# Swapping side chains on a minibinder for a RusA-like protein

The target was a RusA-like protein from Dehalococcoides.

Target sequence: MKIKSTIYMHPVAKGRPRLGQHRTYTPVDTVRAENYIKYTLAQEFHEPPFGKDDALKLTVTFYRQRPASTPKRVTQPITRPDIDNYLKLLCDACNGVLWHDDSQITTMHIFKRYGTPCIELTVEEDYDGNA

Starting minibinder: MKEKELEKARIVIFLEKGEVYVILSADKDIPLDDKTLEKIAKKIIEAYKKLGYDAKVAFTFIE

Structure prediction before any mutation:
């Protein structure tokens, strides 16, 4: 079984609450992004589609809008947010939805790219039929 | 069974806290390329924006 999902949104990185500058804190944006991803996938998956003993391969691309000011030679996003913080939000959203726990993920291919803002993911068994 | 041979597609549209969610799910790939799907998503977002809603669109395929 292979699941492919494209979620049209500006990718949001996992962040911690911070004191002082409320407008620049995005705990509400983080929660909304997590819930959007979770609710979107939960429409199809009322329980994880993979068993708790399945080893999983995750492939995910986080697409960001390319700023007009970015030099043409810069073909990939090399500014914050960090790719691991994008992943952290996604895994938190998918736990109990796409998989039982992200500990089941034995292979990850993670990409940060320019393009139409979205999160494009594929999940499948890591050991497809090699018994 | 014929039910397992049909491409089962479902569109769910719901409103939550002033946001419109449009979620397409299919058991198999719909015979539309990625660029066409992207255009459809953008058109849905723009249509709801004209109505005063911030639409959230996602496509999910199960193979």
């Amino acid at each position: 079984m292979k699941i492919k999902s494209t979620i049209y949104m500006h990718p949001v990185a996992k962040g911690r609450p911070r004191l002082g500058q409320h407008r620049t804190y995005t705990p509400v944006d983080t929660v909304r992004a997590e819930n959007y991803i979770k609710y979107t996938l939960a429409q199809e998956f009322h329980e994880p589609p993979f068993g708790k003993d399945d080893a999983l391969k995750l492939t995910v691309t986080f697409y960001r809008q390319r700023p007009a000011s970015t030099p043409k030679r810069v073909t990939q996003p090399i500014t914050r947010p960090d790719i691991d913080n994008y992943l952290k939000l996604l895994c938190d959203a998918c736990n109990g939805v796409l998989w039982h726990d992200d500990s089941q993920i034995t292979t990850m291919h993670i990409f940060k790219r320019y393009g139409t803002p979205c999160i494009e993911l594929t999940v499948e068994e890591d050991y497809d039929g090699n018994a | 069974m014929k039910e397992k041979e049909l491409e089962k597609a479902r569109i769910v549209i719901f409103l939550e806290k002033g946001e419109v969610y449009v979620i397409l799910s299919a058991d198999k790939d719909i015979p539309l390329d990625d660029k066409t799907l992207e255009k459809i998503a953008k058109k849905i977002i723009e249509a709801y924006k004209k109505l005063g809603y911030d639409a959230k669109v996602a496509f999910t395929f199960i193979e």

All structures and verdicts on binding here are computed predictions, and none was checked by experiment.

## Mutant 1

The first mutant changed the binder's glutamate 16 to phenylalanine, valine 57 to alanine and phenylalanine 61 to tyrosine. It was less likely to bind than the starting design, by the model. Glu16 had rested against the target's Tyr39, while Val57 and Phe61, in the binder's third strand, had made backbone hydrogen bonds to the target's Tyr8 and Lys4. The mutant could not be placed reliably, so its new contacts were unknown.

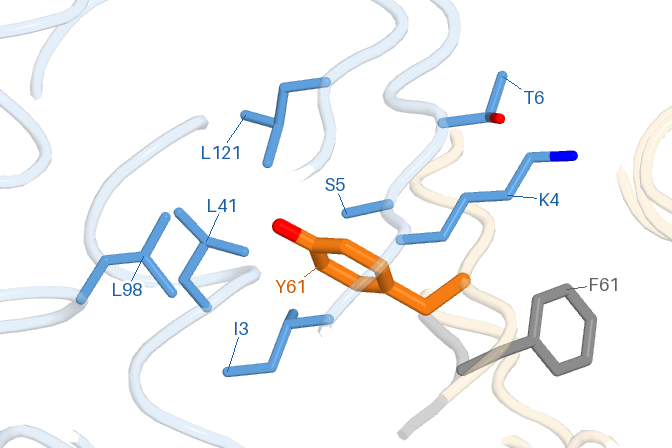
Phenylalanine 61 to tyrosine, overlaid on the earlier pose near the target's Lys4, Ser5 and Thr6, with the old side chain gray, the new one orange and target residues blue. Each close-up shows one of several predicted models, with close polar atoms joined by dashes; the text counts only contacts that most of the models share.

## Mutant 2

Swapping isoleucine 23 to tyrosine and glutamate 38 to serine gave a design expected to be a weaker binder. From the second strand, Ile23 had leaned on the target's helix at Thr40 and Gln43. Glu38, in the binder's helix, had hydrogen-bonded to the target's Thr116. Tyrosine may have been too bulky or serine too short, though no dependable pose emerged to tell.

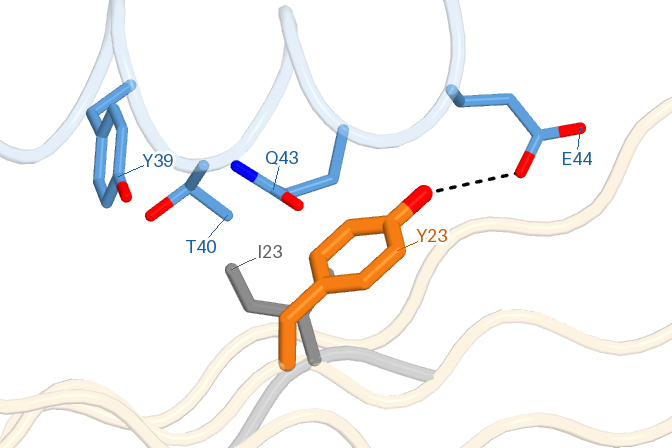
Isoleucine 23 to tyrosine, with the target's Tyr39, Thr40, Gln43 and Glu44.

## Mutant 3

With arginine 10 to methionine, glutamate 38 to threonine and isoleucine 62 to tryptophan, the modelled interface deteriorated. Arg10, in the first strand, had formed a salt bridge with the target's Glu44, which neutral methionine cannot do. Ile62 had nestled against the target's Met1, Glu44 and Phe45, possibly a tight spot for tryptophan. The new arrangement was too uncertain to test either idea.

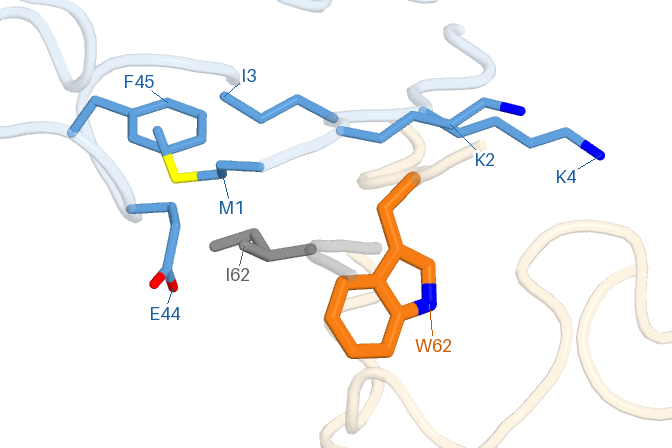
Isoleucine 62 to tryptophan, overlaid on the earlier pose beside the target's Met1, Glu44 and Phe45.

## Mutant 4

Arginine 10 to tyrosine, paired with glutamate 19 to aspartate, was inferior by the score. The binder's Glu19 had only grazed the target's Arg32, and aspartate kept its charge. Giving up the positive charge opposite the target's Glu44 seemed the likelier cost, but the binder's position was unresolved.

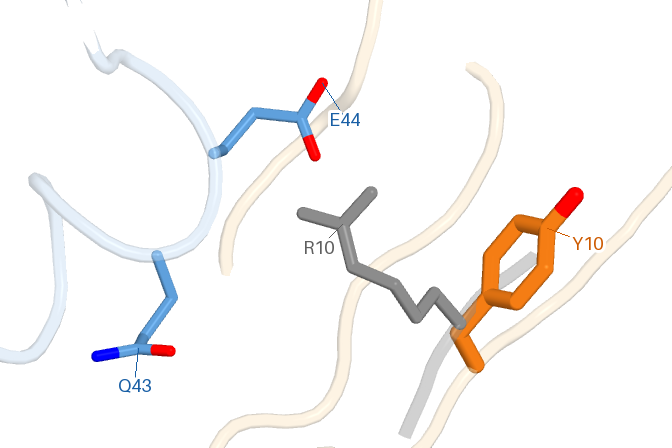
Arginine 10 to tyrosine, overlaid on the earlier pose near the target's Gln43 and Glu44.

## Mutant 5

This mutant combined valine 57 to isoleucine, phenylalanine 59 to asparagine and threonine 60 to leucine. The model judged it less likely to bind and found no convincing placement. The binder's Val57 and Phe59 had both lain against the target's Tyr8, and Thr60 had hydrogen-bonded to the target's Ser5. Losing an aromatic ring and a hydroxyl could each have loosened the third strand's hold.

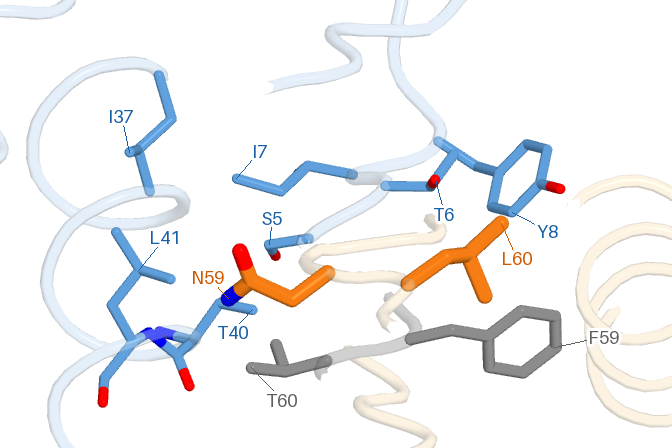
Threonine 60 to leucine and phenylalanine 59 to asparagine, overlaid on the earlier pose along the target's Ser5 to Tyr8.

## Mutant 6

Next came alanine 26 to isoleucine and lysine 56 to proline, and the result was expected to bind more weakly. Ala26 had had no lasting contact with the target, whereas Lys56 had rested on the target's Tyr36. Proline lacks a backbone NH and often disrupts strands, so it may have distorted the third strand. The mutant's contacts could not be established.

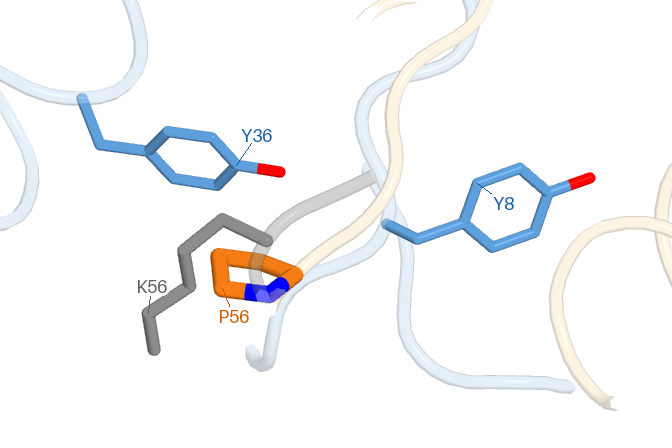
Lysine 56 to proline, overlaid on the earlier pose with the target's Tyr8 and Tyr36.

## Mutant 7

The modelled interface deteriorated after the swaps phenylalanine 14 to tyrosine, tyrosine 21 to methionine and glutamate 38 to glutamine. The original residues had touched the target's Gln43, Tyr36 and Thr116, respectively. Methionine removed an aromatic partner for the target's Tyr36, but with no trustworthy pose, the cause stayed open.

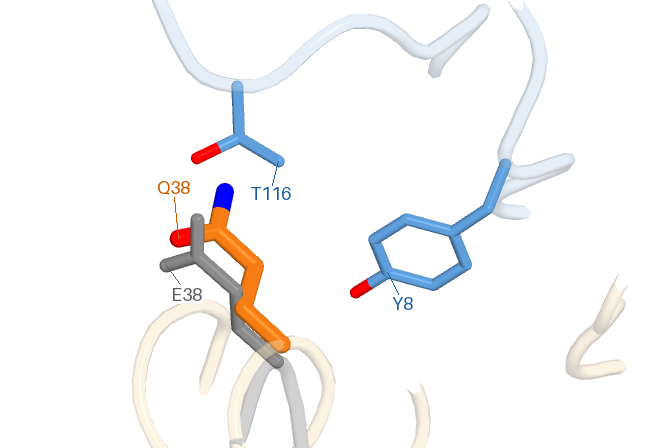
Glutamate 38 to glutamine, overlaid on the earlier pose near the target's Tyr8 and Thr116.

## Mutant 8

Changing glutamate 16 to arginine, phenylalanine 59 to alanine and phenylalanine 61 to histidine made binding less likely, by the model. The swaps reversed a charge beside the target's Tyr39, removed a ring from its Tyr8 and put a more polar ring near its Lys4. Backbone pairing can depend on the side chains that support it, which may have mattered here, although the docking was too doubtful to say.

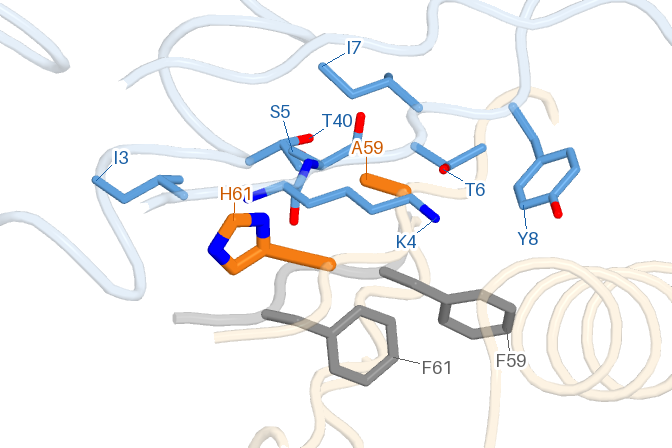
Phenylalanine 59 to alanine and phenylalanine 61 to histidine, overlaid on the earlier pose along the target's Lys4 to Tyr8.

## Mutant 9

A mutant carrying phenylalanine 59 to asparagine, phenylalanine 61 to tyrosine and glutamate 63 to glutamine was inferior by the score. These binder positions had paired through their backbones with the target's Thr6, Lys4 and Lys2. Again the pose was uncertain. As in mutants 5 and 8, the loss of Phe59 was a suspect, though it was never tested alone.

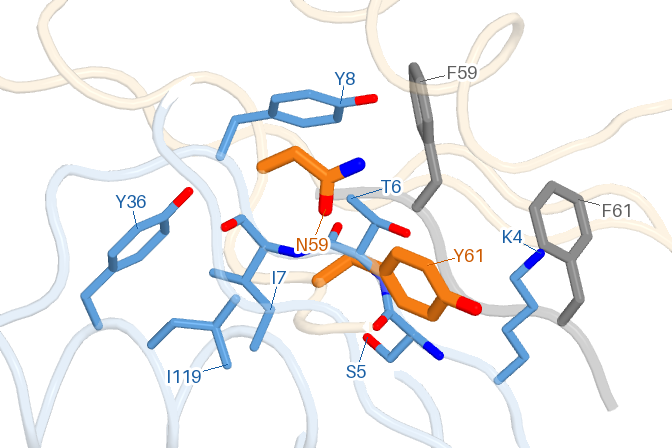
Phenylalanine 61 to tyrosine and phenylalanine 59 to asparagine, overlaid on the earlier pose near the target's Lys4, Thr6 and Tyr8.

## Mutant 10

Phenylalanine 14 to tyrosine, phenylalanine 61 to tryptophan and isoleucine 62 to valine together gave a weaker expected binder. Phe14 had met the target's Gln43, Phe61 its Lys4 backbone, and Ile62 the patch around its Met1 and Phe45. All the swaps were fairly conservative, and no reliable complex was available to explain the decline.

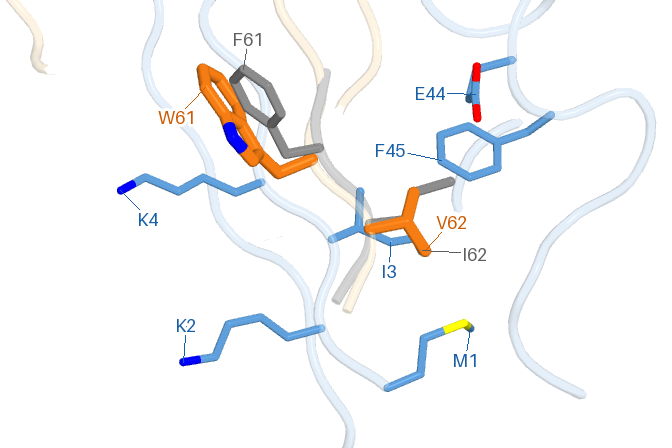
Isoleucine 62 to valine and phenylalanine 61 to tryptophan, with the target's Met1, Ile3, Lys4 and Phe45.

## Mutant 11

Here the swaps were alanine 41 to glutamine, isoleucine 62 to methionine and glutamate 63 to valine, and the modelled interface deteriorated. The binder's small, helical Ala41 had sat against the target's Tyr8, where glutamine might not fit. Valine also removed a negative charge beside the target's Lys2. Neither explanation could be checked, since the binder found no clear position.

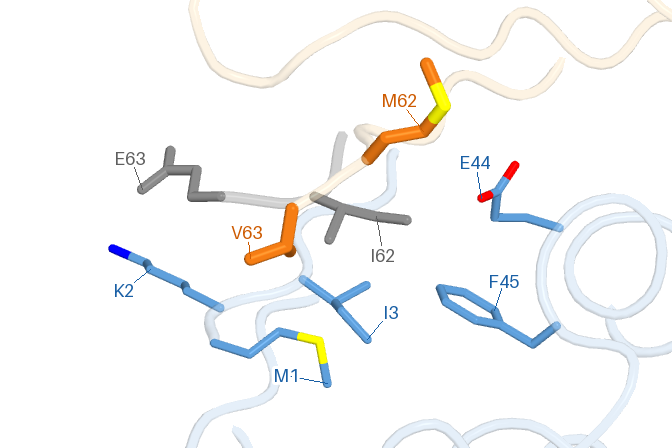
Isoleucine 62 to methionine and glutamate 63 to valine, overlaid on the earlier pose by the target's Met1, Lys2 and Phe45.

## Mutant 12

With phenylalanine 14 to tyrosine, glutamate 16 to proline and isoleucine 23 to glutamate, the model rated binding less likely. The old residues had faced the target's helix at Tyr39, Thr40 and Gln43. Proline may have bent the first strand, and the new glutamate may have been repelled by the target's Glu44, but the pose remained unsettled. The starting design was still the running best.

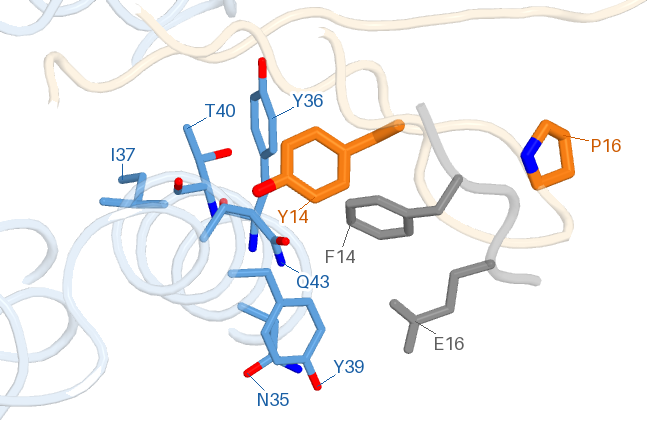
Phenylalanine 14 to tyrosine and glutamate 16 to proline, overlaid on the earlier pose near the target's Tyr36, Tyr39 and Gln43.

## Mutant 13

Glutamate 19 to aspartate and lysine 56 to valine produced a design expected to be a far stronger binder. It became the running best, and both swaps were carried forward.

Val56 kept the contact Lys56 had made with the target's Tyr36 and also reached its Met9. Asp19 made no persistent contact, where Glu19 had brushed the target's Arg32. Elsewhere, the binder's Val12 met the target's Gln43, and Glu38 met its Tyr8. Valine is hydrophobic and favors strands, so it plausibly steadied the pairing strand while covering a nonpolar surface. Its effect was not separated from that of Asp19, however.

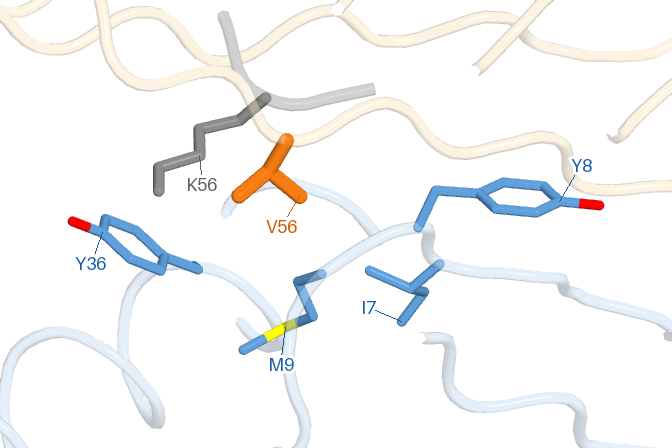
Lysine 56 to valine, with the target's Ile7, Tyr8, Met9 and Tyr36.

## Mutant 14

The modelled interface improved with leucine 37 to lysine, phenylalanine 61 to tyrosine and isoleucine 62 to valine. This mutant took over as the running best, with all three swaps kept.

Tyr61 retained the backbone bond to the target's Lys4, added another hydrogen bond to it and lay against it, a natural role for a ring bearing a hydroxyl. Val62 still touched the target's Met1 and Phe45 but traded its Glu44 for Ile3, a better match for a nonpolar side chain. Helical Lys37, like the leucine before it, only skimmed the target's Tyr8, and the binder's Thr60 lost touch with the target's Phe45.

Tyr61 had also appeared in mutants 1 and 9, and Val62 in mutant 10, so their value may have depended on the swaps around them.

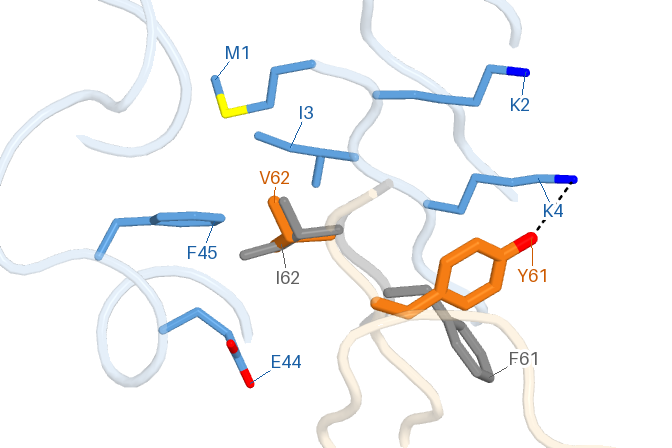
Isoleucine 62 to valine and phenylalanine 61 to tyrosine, with the target's Met1, Ile3, Lys4 and Phe45.

## Mutant 15

Swapping lysine 8 to glycine and isoleucine 23 to histidine left the design far inferior to the running best by the score. Loop position 8 had no stable target contact either way. His23 touched the target's Thr40 and Gln43, as Ile23 had, plus its Glu44, and the third strand gained contacts with the target's Ser5 and Phe45. These gains did not explain the drop. A polar ring may have fitted less well than isoleucine, or glycine may have loosened the loop.

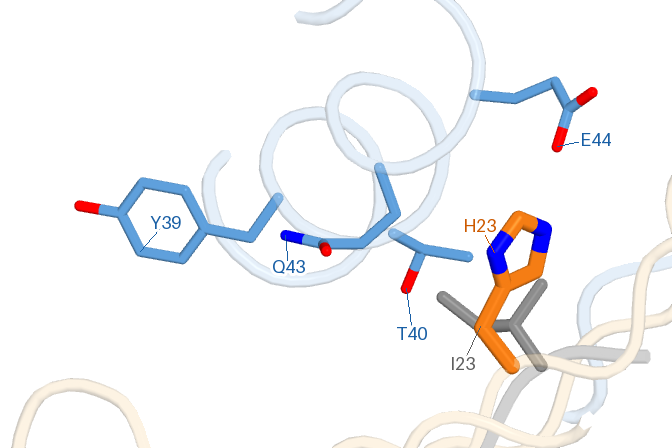
Isoleucine 23 to histidine, facing the target's Tyr39, Thr40, Gln43 and Glu44.

## Mutant 16

The combination of phenylalanine 14 to leucine, leucine 15 to glutamate and isoleucine 23 to histidine was much less likely to bind, by the model. Leu14 kept the target's Gln43 but lost its Tyr39, position 15 stayed off the interface, and His23 again reached the target's Glu44. The binder's Glu16, Lys42 and Tyr61 lost their packing with the target's Tyr39, Thr116 and Lys4, respectively. New contacts with the target's Asn35, Tyr8 and Ser5 evidently did not compensate.

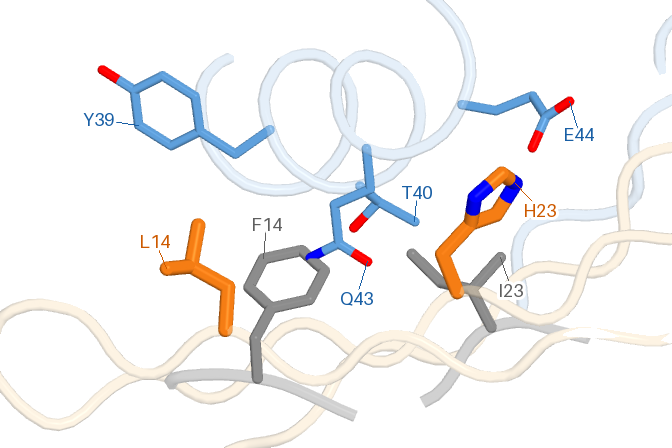
Isoleucine 23 to histidine and phenylalanine 14 to leucine, with the target's Tyr39, Thr40, Gln43 and Glu44.

## Mutant 17

After valine 12 to threonine and isoleucine 23 to histidine, the modelled interface deteriorated sharply. In the first strand, Thr12 met the target's Gln43 just as valine had. His23 hydrogen-bonded to the backbone of the target's Thr40 and touched its Glu44, but left its Gln43. The binder's Lys42 and Val62 also came away from the target's Thr116 and Ile3. The new hydrogen bond may not have repaid the cost of burying more polar groups.

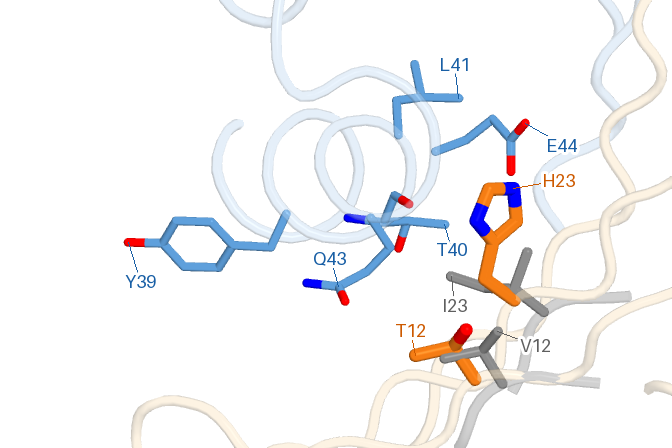
Isoleucine 23 to histidine and valine 12 to threonine, with the target's Thr40, Gln43 and Glu44.

## Mutant 18

This mutant joined valine 12 to threonine and isoleucine 23 to histidine with leucine 24 to isoleucine. It was expected to be a much weaker binder than the running best. Position 24 did not engage the target before or after. Thr12 stayed on the target's Gln43, His23 touched its Thr40, Gln43 and Glu44, and the binder's Lys42 again lost the target's Thr116. Histidine 23 was the common thread in mutants 15 to 18, making it the likeliest cause, although it always came with other swaps.

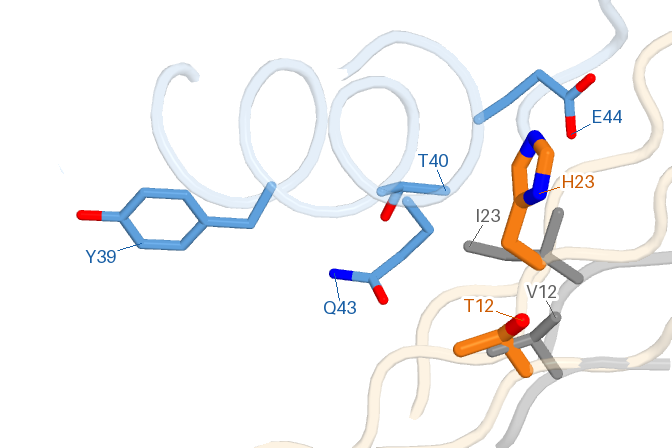
Isoleucine 23 to histidine and valine 12 to threonine, beside the target's Tyr39, Thr40, Gln43 and Glu44.

## The final design

Mutant 14 was the best overall, with a confidently predicted interface and far stronger expected binding than the start. It carried Asp19, Lys37, Val56, Tyr61 and Val62.

Final sequence: MKEKELEKARIVIFLEKGDVYVILSADKDIPLDDKTKEKIAKKIIEAYKKLGYDAVVAFTYVE

In this complex, the binder's Asp19 formed a salt bridge with the target's Arg32 and touched its Tyr36, contacts not seen consistently in mutant 13. Val56 rested on the target's Tyr36, with the Met9 contact no longer evident.

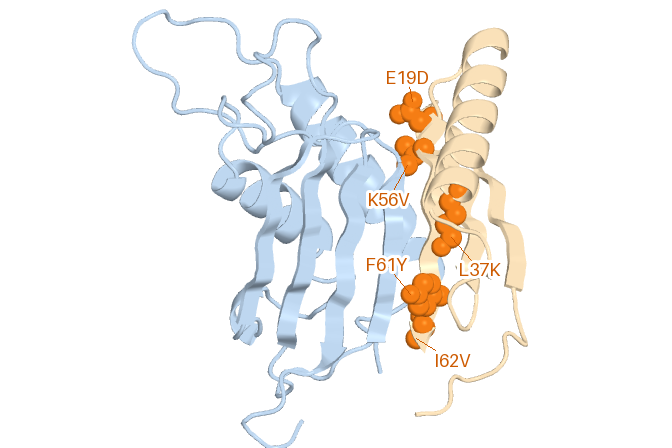
The whole final complex, with the target pale blue, the binder pale orange and side chains that differ from the start as orange spheres.

## What this target wants

The predictions favor a binder strand, residues 57 to 63, paired backbone to backbone with the target's Lys2, Lys4, Thr6 and Tyr8. Along it, they favor valine at 56 against the target's Tyr36, phenylalanine at 59 on its Tyr8, threonine at 60 bonding to its Ser5, tyrosine at 61 beside its Lys4, and valine at 62 among its Met1, Ile3 and Phe45.

Against the target's helix, the favored design places hydrophobic Val12, Phe14 and Ile23 and aromatic Tyr21 over the target's Tyr36, Tyr39, Thr40 and Gln43. Complementary charges flank that patch: the binder's Arg10 meets the target's Glu44, while Asp19 and Asp54 meet its Arg32. On the binder's helix, Glu38 bonds to the target's Thr116 and small Ala41 sits against its Tyr8.

The predictions argue most consistently against histidine at binder position 23, and tyrosine and glutamate there also appeared only in poorer designs. More tentatively, they discourage proline in the strands and the loss of Arg10, Glu38 or Phe59. Because every mutant combined several swaps, these are preferences inferred from combinations.